A tryptophan on a β-strand is the most distinctive residue of the site we are looking at, where strands meet a helical stretch near the N-terminus. The target is a thioesterase domain-containing protein from Methanocorpusculaceae, possibly just one domain of it, and the binder is a nanobody. Every structure and outcome here is a computed prediction, and nothing has been measured.

The target sequence is: MHSYVEKIASVGAQANPTFQTLGIEPVSWGGGKAVLKMNVTPAIHNGSGFMQGGFYVILADEAIALAIFAELDAESGAATISETTNFFRGVNEGVIYGVAHVVRKGRRIVFAEGEVRKGSPDGELLSKTIVSYTMTKA

The starting nanobody is: QVQLVESGGGLVRTGGSLRLSCAASGSISRLNVFKWYRQAPGLQREWIATIYSKGYTDYASSVEGRFTGSRENEETVYLYLNNLEPEDTAVYYCEVFDVKTGESYWGQGTQVTVSS

A model of the two together, with the target as the first chain:
Amino acid sequence: MHSYVEKIASVGAQANPTFQTLGIEPVSWGGGKAVLKMNVTPAIHNGSGFMQGGFYVILADEAIALAIFAELDAESGAATISETTNFFRGVNEGVIYGVAHVVRKGRRIVFAEGEVRKGSPDGELLSKTIVSYTMTKA
Amino acid sequence: QVQLVESGGGLVRTGGSLRLSCAASGSISRLNVFKWYRQAPGLQREWIATIYSKGYTDYASSVEGRFTGSRENEETVYLYLNNLEPEDTAVYYCEVFDVKTGESYWGQGTQVTVSS
């Protein structure tokens, strides 16, 4: 089991400084999937009063990373090759969920997707992120 | 096959206290996460606490300061309910998530009733 996954299981959001900074909480992980949640606060709004687009990317990216690392048996590393996000709807308040899954785990390349959804893990779709990761050996 | 059993519910007066227990039987991984939920009549199930594998605990704002979760060991956790109010009346459920297998197991629930 990857050490990051063990740390999440041991101390939750304290495992990740980004989780602490943004109020991200782990909900579930394993089986090539992960779910995170956070609140949308005024501190992360853009100048028009809606959540700034970068925070959609952060939430999806963290969910994707947990989904990938939960599939790793050893201290294998992974590094992002590319990450692309489409934004579908704004949000200014409430609880949002980062919902991720591994699409394909190859020998050296992992493809995964993450969505940001409003209200529940199967709620209204706000954004979708597609990534490729390279596997690294420690 | 993991079976999860809650216990310790009952009838108490406003301001009273209870200790709920949740025990997993069968083969559960040492690395696991317990969660407590409750469901009042006519309402949706509400998350109230998460007890991580080494005992760190997070709480819903509705119960923070009054409820305390603790972990006895890999198979058993408690939820201490203090300063109970009538609106805390609900069936309390626990869930255990096995980090190694990715599977979750649910208990049948234990009733807590708080009388005025």

Numbering runs sequentially along each chain, without an antibody scheme. Substitutions are always in the nanobody, and each variant is built on and compared with the baseline, the best design so far.

## Variant 1: position 35

We begin in CDR1 with p.Lys35Arg, which is predicted to stabilize the complex. Lysine hydrogen-bonds to the backbone of target Val27; arginine keeps that bond and also packs against the residue. Its broader guanidinium group may suit the strand better. This becomes the baseline.

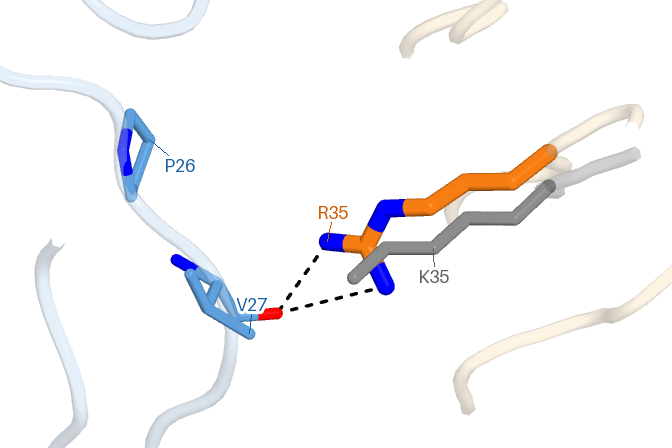
Close-up of p.Lys35Arg by target Pro26 and Val27, with the old side chain gray, the new one orange and target residues blue. Each close-up shows one of several predicted models, with close polar atoms joined by dashes; the text goes by what most predictions agree on, which may be fewer bonds.

## Variant 2: position 56

In CDR2, p.Tyr56Asn is predicted to destabilize the complex. Tyrosine lies against target Val11 and Gln14. Asparagine still touches Val11 and hydrogen-bonds to Gln14, but no longer packs on Gln14, and binder Ser53 loses hydrogen bonds nearby. The ring's surface probably matters, and tyrosine stays.

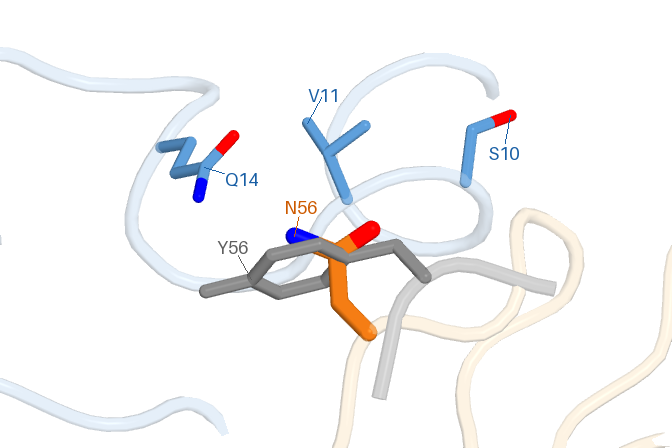
p.Tyr56Asn with target Ser10, Val11 and Gln14.

## Variant 3: positions 58 and 97

Together, p.Asp58Ser and p.Phe97Gln are predicted to stabilize the complex. In CDR2, aspartate sits close to the like charge of target Glu25, whereas serine hydrogen-bonds to it. In CDR3, phenylalanine's packing on target Ser28 and Trp29 gives way to a glutamine hydrogen bond with the Trp29 backbone. We cannot divide the credit, and both enter the baseline.

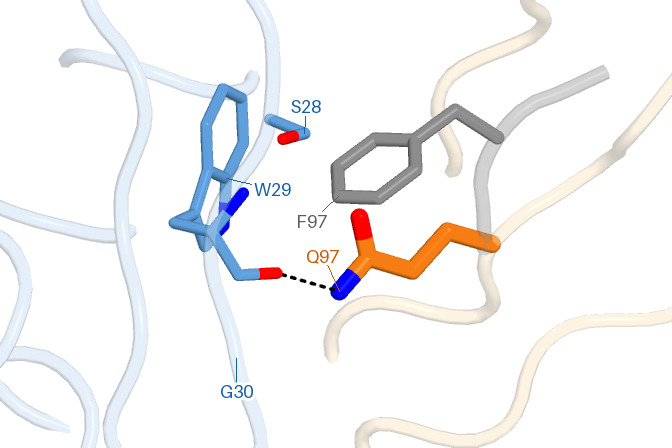
p.Phe97Gln with target Ser28, Trp29 and Gly30.

## Variant 4: position 52

Destabilization is predicted for p.Tyr52Trp, in CDR2. Tyrosine contacts target Ala9, Gly12, Pro26 and Trp29, and hydrogen-bonds to the Pro26 backbone. Tryptophan also reaches Ile8 and Val11 but lacks that bond, and binder Val33 loses touch with Trp29. The larger ring may crowd the space, so we leave it behind.

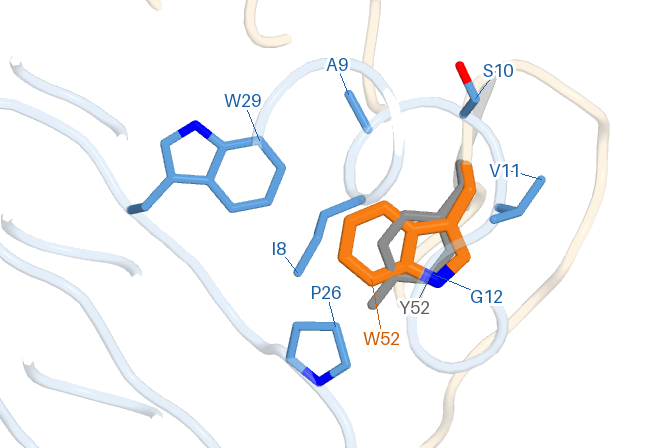
p.Tyr52Trp among target residues including Ala9, Pro26 and Trp29.

## Variant 5: position 35

The reversal, p.Arg35Lys, is predicted to destabilize the complex. Lysine keeps the bond to target Val27 but misses arginine's packing, now on Ser28, and binder Gln97 loses its bond to Trp29. This agrees with our first comparison, and arginine remains.

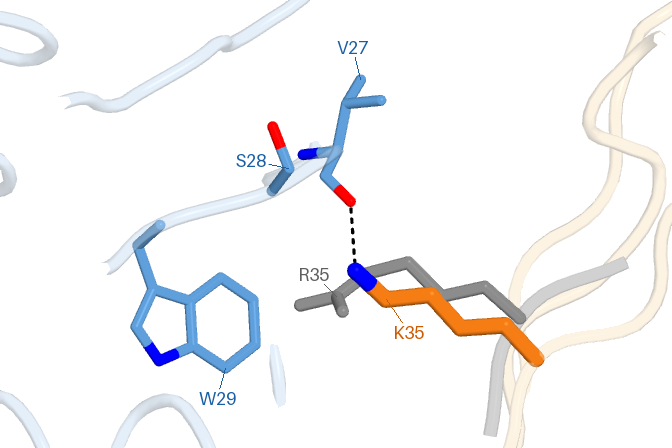
p.Arg35Lys with target Val27, Ser28 and Trp29.

## Variant 6: positions 52 and 99

Combining p.Tyr52Glu with p.Val99Ser is predicted to destabilize the complex greatly, and no reliable pose emerges. Glutamate might bury a charge where tyrosine sat, while serine removes the CDR3 valine that rests on target Met1 and Ala9. Either could be responsible; neither is kept.

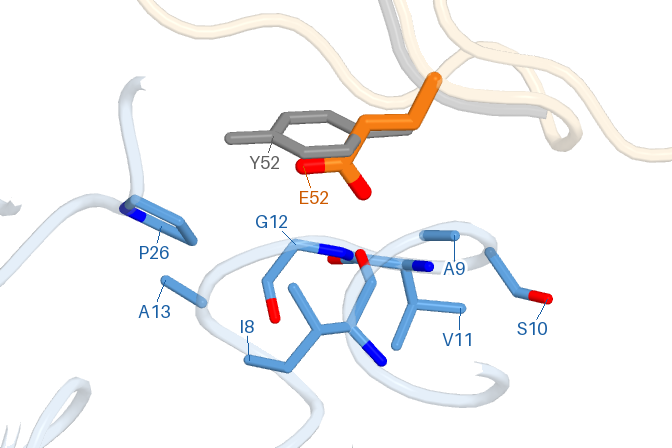
p.Tyr52Glu, laid onto the earlier design's pose, near target Ala9, Gly12 and Pro26.

## Variant 7: position 54

With p.Lys54Tyr, in CDR2, we see a large predicted destabilization. Lysine packs against target Ser10 and Val11, and its backbone hydrogen-bonds to that of Ser10. Tyrosine retains only the Ser10 packing, and binder Tyr56 comes away from Val11 and Gln14. A rigid ring may displace the loop, so lysine stays.

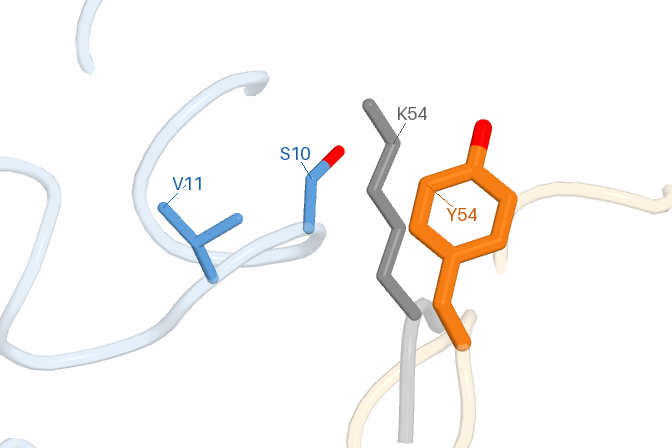
p.Lys54Tyr with target Ser10 and Val11.

## Variant 8: position 33

Back in CDR1, p.Val33Gln is predicted to destabilize the complex severely. Valine nestles against target Ala9 and Trp29; with glutamine, the nanobody cannot be placed with confidence. A longer, polar side chain plausibly fits this nonpolar spot poorly, and we keep valine.

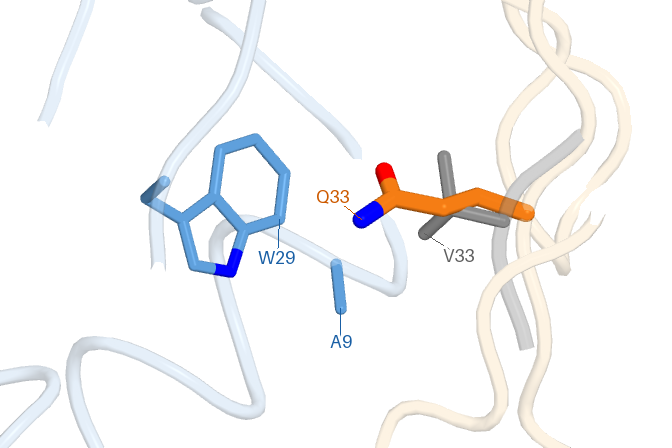
p.Val33Gln with target Ala9 and Trp29.

## Variant 9: positions 35 and 52

The pair p.Arg35Phe and p.Tyr52Phe is predicted to destabilize the complex strongly, leaving its arrangement uncertain. Phenylalanine side chains cannot make the baseline's hydrogen bonds to the backbone of target Val27 and Pro26. We cannot tell which substitution costs more, and both are dropped.

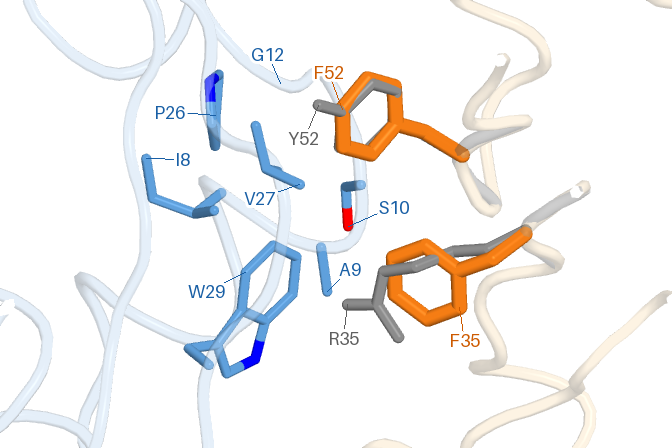
p.Arg35Phe and p.Tyr52Phe, laid onto the earlier design's pose, near target Pro26, Val27 and Trp29.

## Variant 10: position 56

Predicted stability is essentially unchanged by p.Tyr56Trp. Tryptophan covers target Val11 and Gln14 as tyrosine does, although binder Ser58 loses its bond to Glu25. Set beside the asparagine result, this suggests that either large ring serves here. The baseline keeps tyrosine.

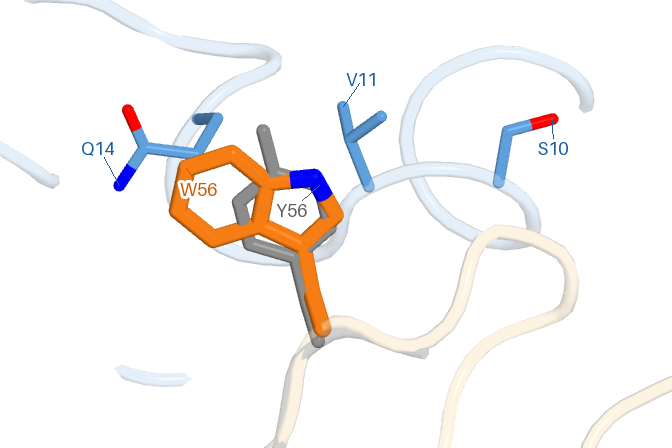
p.Tyr56Trp with target Ser10, Val11 and Gln14.

## Variant 11: position 33

For p.Val33Ile, the prediction is a sharply destabilized complex. Isoleucine touches target Ala9 and Trp29 just as valine does, and binder Ser58 loses its bond to Glu25. That loss also occurs in the previous, neutral variant, so the contacts do not explain the drop. Space may be tight, and valine remains.

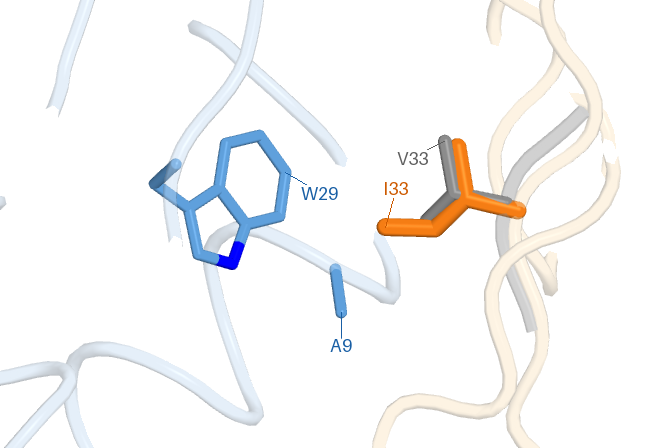
p.Val33Ile with target Ala9 and Trp29.

## Variant 12: position 35

Next, p.Arg35Gly is predicted to destabilize the complex heavily, with no dependable pose. Glycine has no side chain to bond to target Val27 or lie against Ser28, and may also loosen the nanobody's own strand. Arginine is retained.

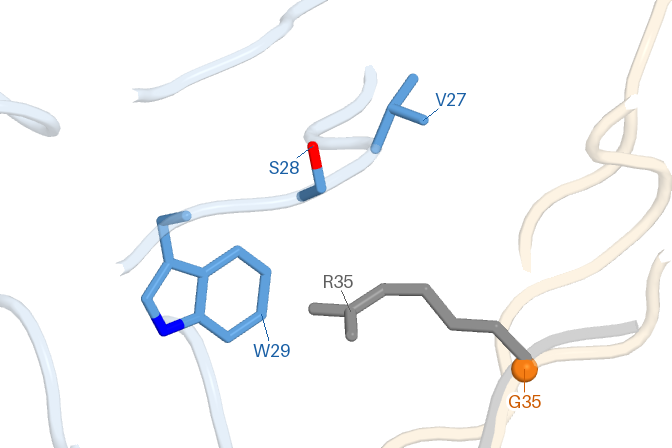
p.Arg35Gly with target Val27, Ser28 and Trp29.

## Variant 13: positions 52 and 56

A large predicted destabilization follows p.Tyr52Asp with p.Tyr56Met, and the pose is unresolved. Aspartate may bring a charge into largely nonpolar surroundings, while methionine replaces the ring covering target Val11 and Gln14. Their effects cannot be separated, and the baseline stands.

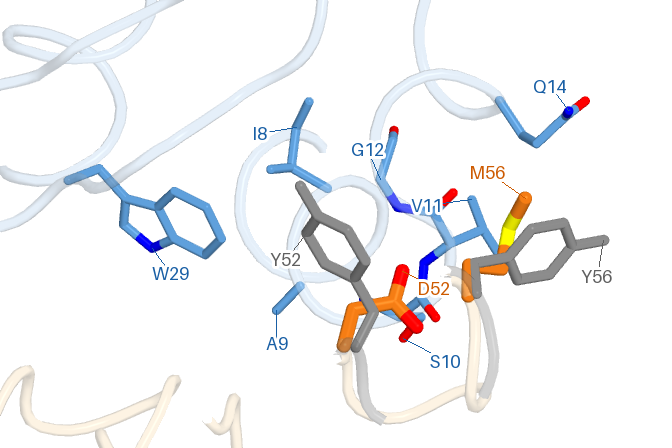
p.Tyr52Asp and p.Tyr56Met, laid onto the earlier design's pose, near target Ala9, Val11 and Gln14.

## Variant 14: position 31

In CDR1, p.Leu31Tyr is predicted to destabilize the complex. Leucine sits against target Met1, Glu6 and Ala9, whereas tyrosine only grazes Glu6. The longer, flat side chain seems unable to settle into the same patch, so leucine stays.

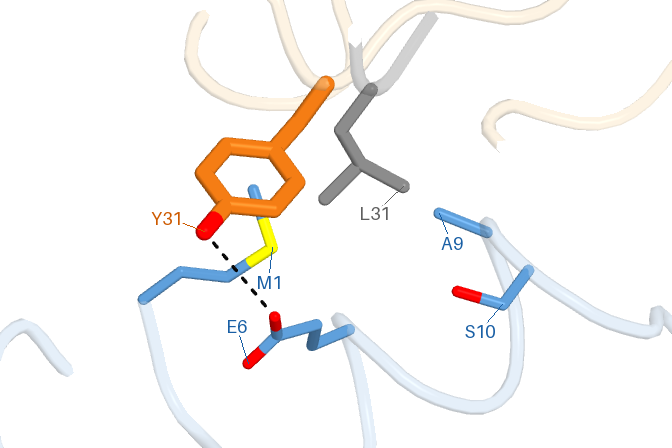
p.Leu31Tyr with target Met1, Glu6, Ala9 and Ser10.

## Variant 15: position 52

The substitution p.Tyr52Ser is predicted to stabilize the complex greatly. Serine gives up tyrosine's contacts with target Ala9, Gly12, Pro26 and Trp29, and instead hydrogen-bonds to the Ser10 backbone and touches Val11. In the binder's framework, Trp47 gains contact with target Tyr97, although Glu64 approaches the like charge of target Glu25. A small, uncharged side chain may let the nanobody seat more comfortably. This is our new baseline.

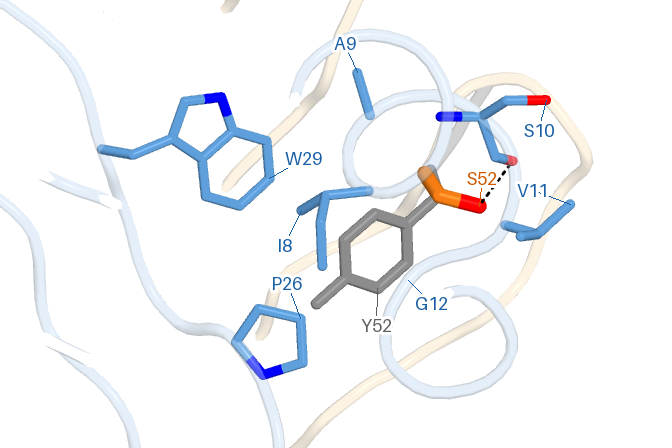
p.Tyr52Ser among target residues including Ser10, Val11 and Pro26.

## Variant 16: position 30

With p.Arg30Ser, in CDR1, the complex is predicted to be about as stable as before. Neither side chain makes lasting contact with the target, which probably explains the indifference. We retain arginine.

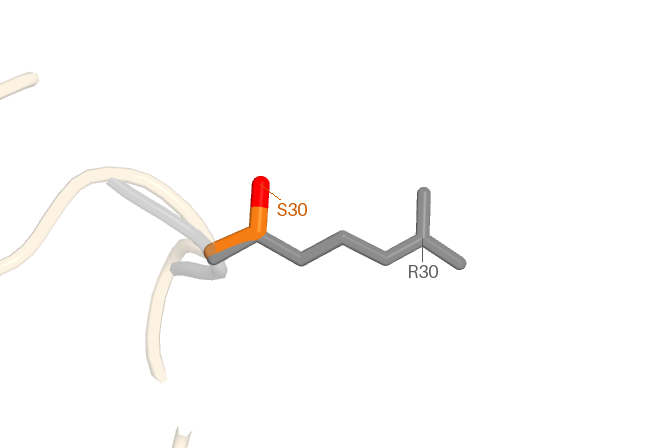
p.Arg30Ser, with no target residue close enough to be drawn.

## What the target asks for

The best design overall is variant 15, carrying p.Lys35Arg, p.Tyr52Ser, p.Asp58Ser and p.Phe97Gln. Its interface is confidently modelled, and its complex is predicted to be far more stable than the starting one.

Its sequence is: QVQLVESGGGLVRTGGSLRLSCAASGSISRLNVFRWYRQAPGLQREWIATISSKGYTSYASSVEGRFTGSRENEETVYLYLNNLEPEDTAVYYCEVQDVKTGESYWGQGTQVTVSS

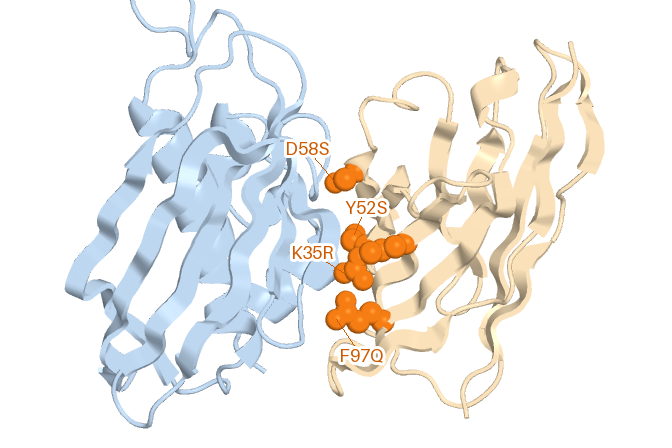
The whole final complex, with the target pale blue, the binder pale orange and side chains that differ from the start as orange spheres.

Along the target's strand, the predictions favor polar side chains that reach the backbone: binder Arg35 and Thr50 at Val27, and Gln97 at Trp29. Binder Ser58 offers a neutral partner to target Glu25, though its benefit is seen only together with Gln97. From the framework, Trp47 packs on target Val27, Lys37 and Tyr97, and Glu64 forms a salt bridge with Lys37.

Around target Ala9, the favored residues are compact and aliphatic: binder Leu31 and Val33, with Val99 alongside. The binder's CDR2 does best with a small serine at 52, backbone bonds from Ser53 and Lys54 to target Ala9 and Ser10, and a large aromatic ring at 56 over target Val11 and Gln14.

The predictions argue against enlarging binder position 33, shortening Arg35, and placing bulky rings at 31, 52 or 54. Acidic residues at 52 also look unpromising, although they appear only in paired substitutions. Above all, the modelled interface favors side chains that fit, even when a larger one would touch more of the target.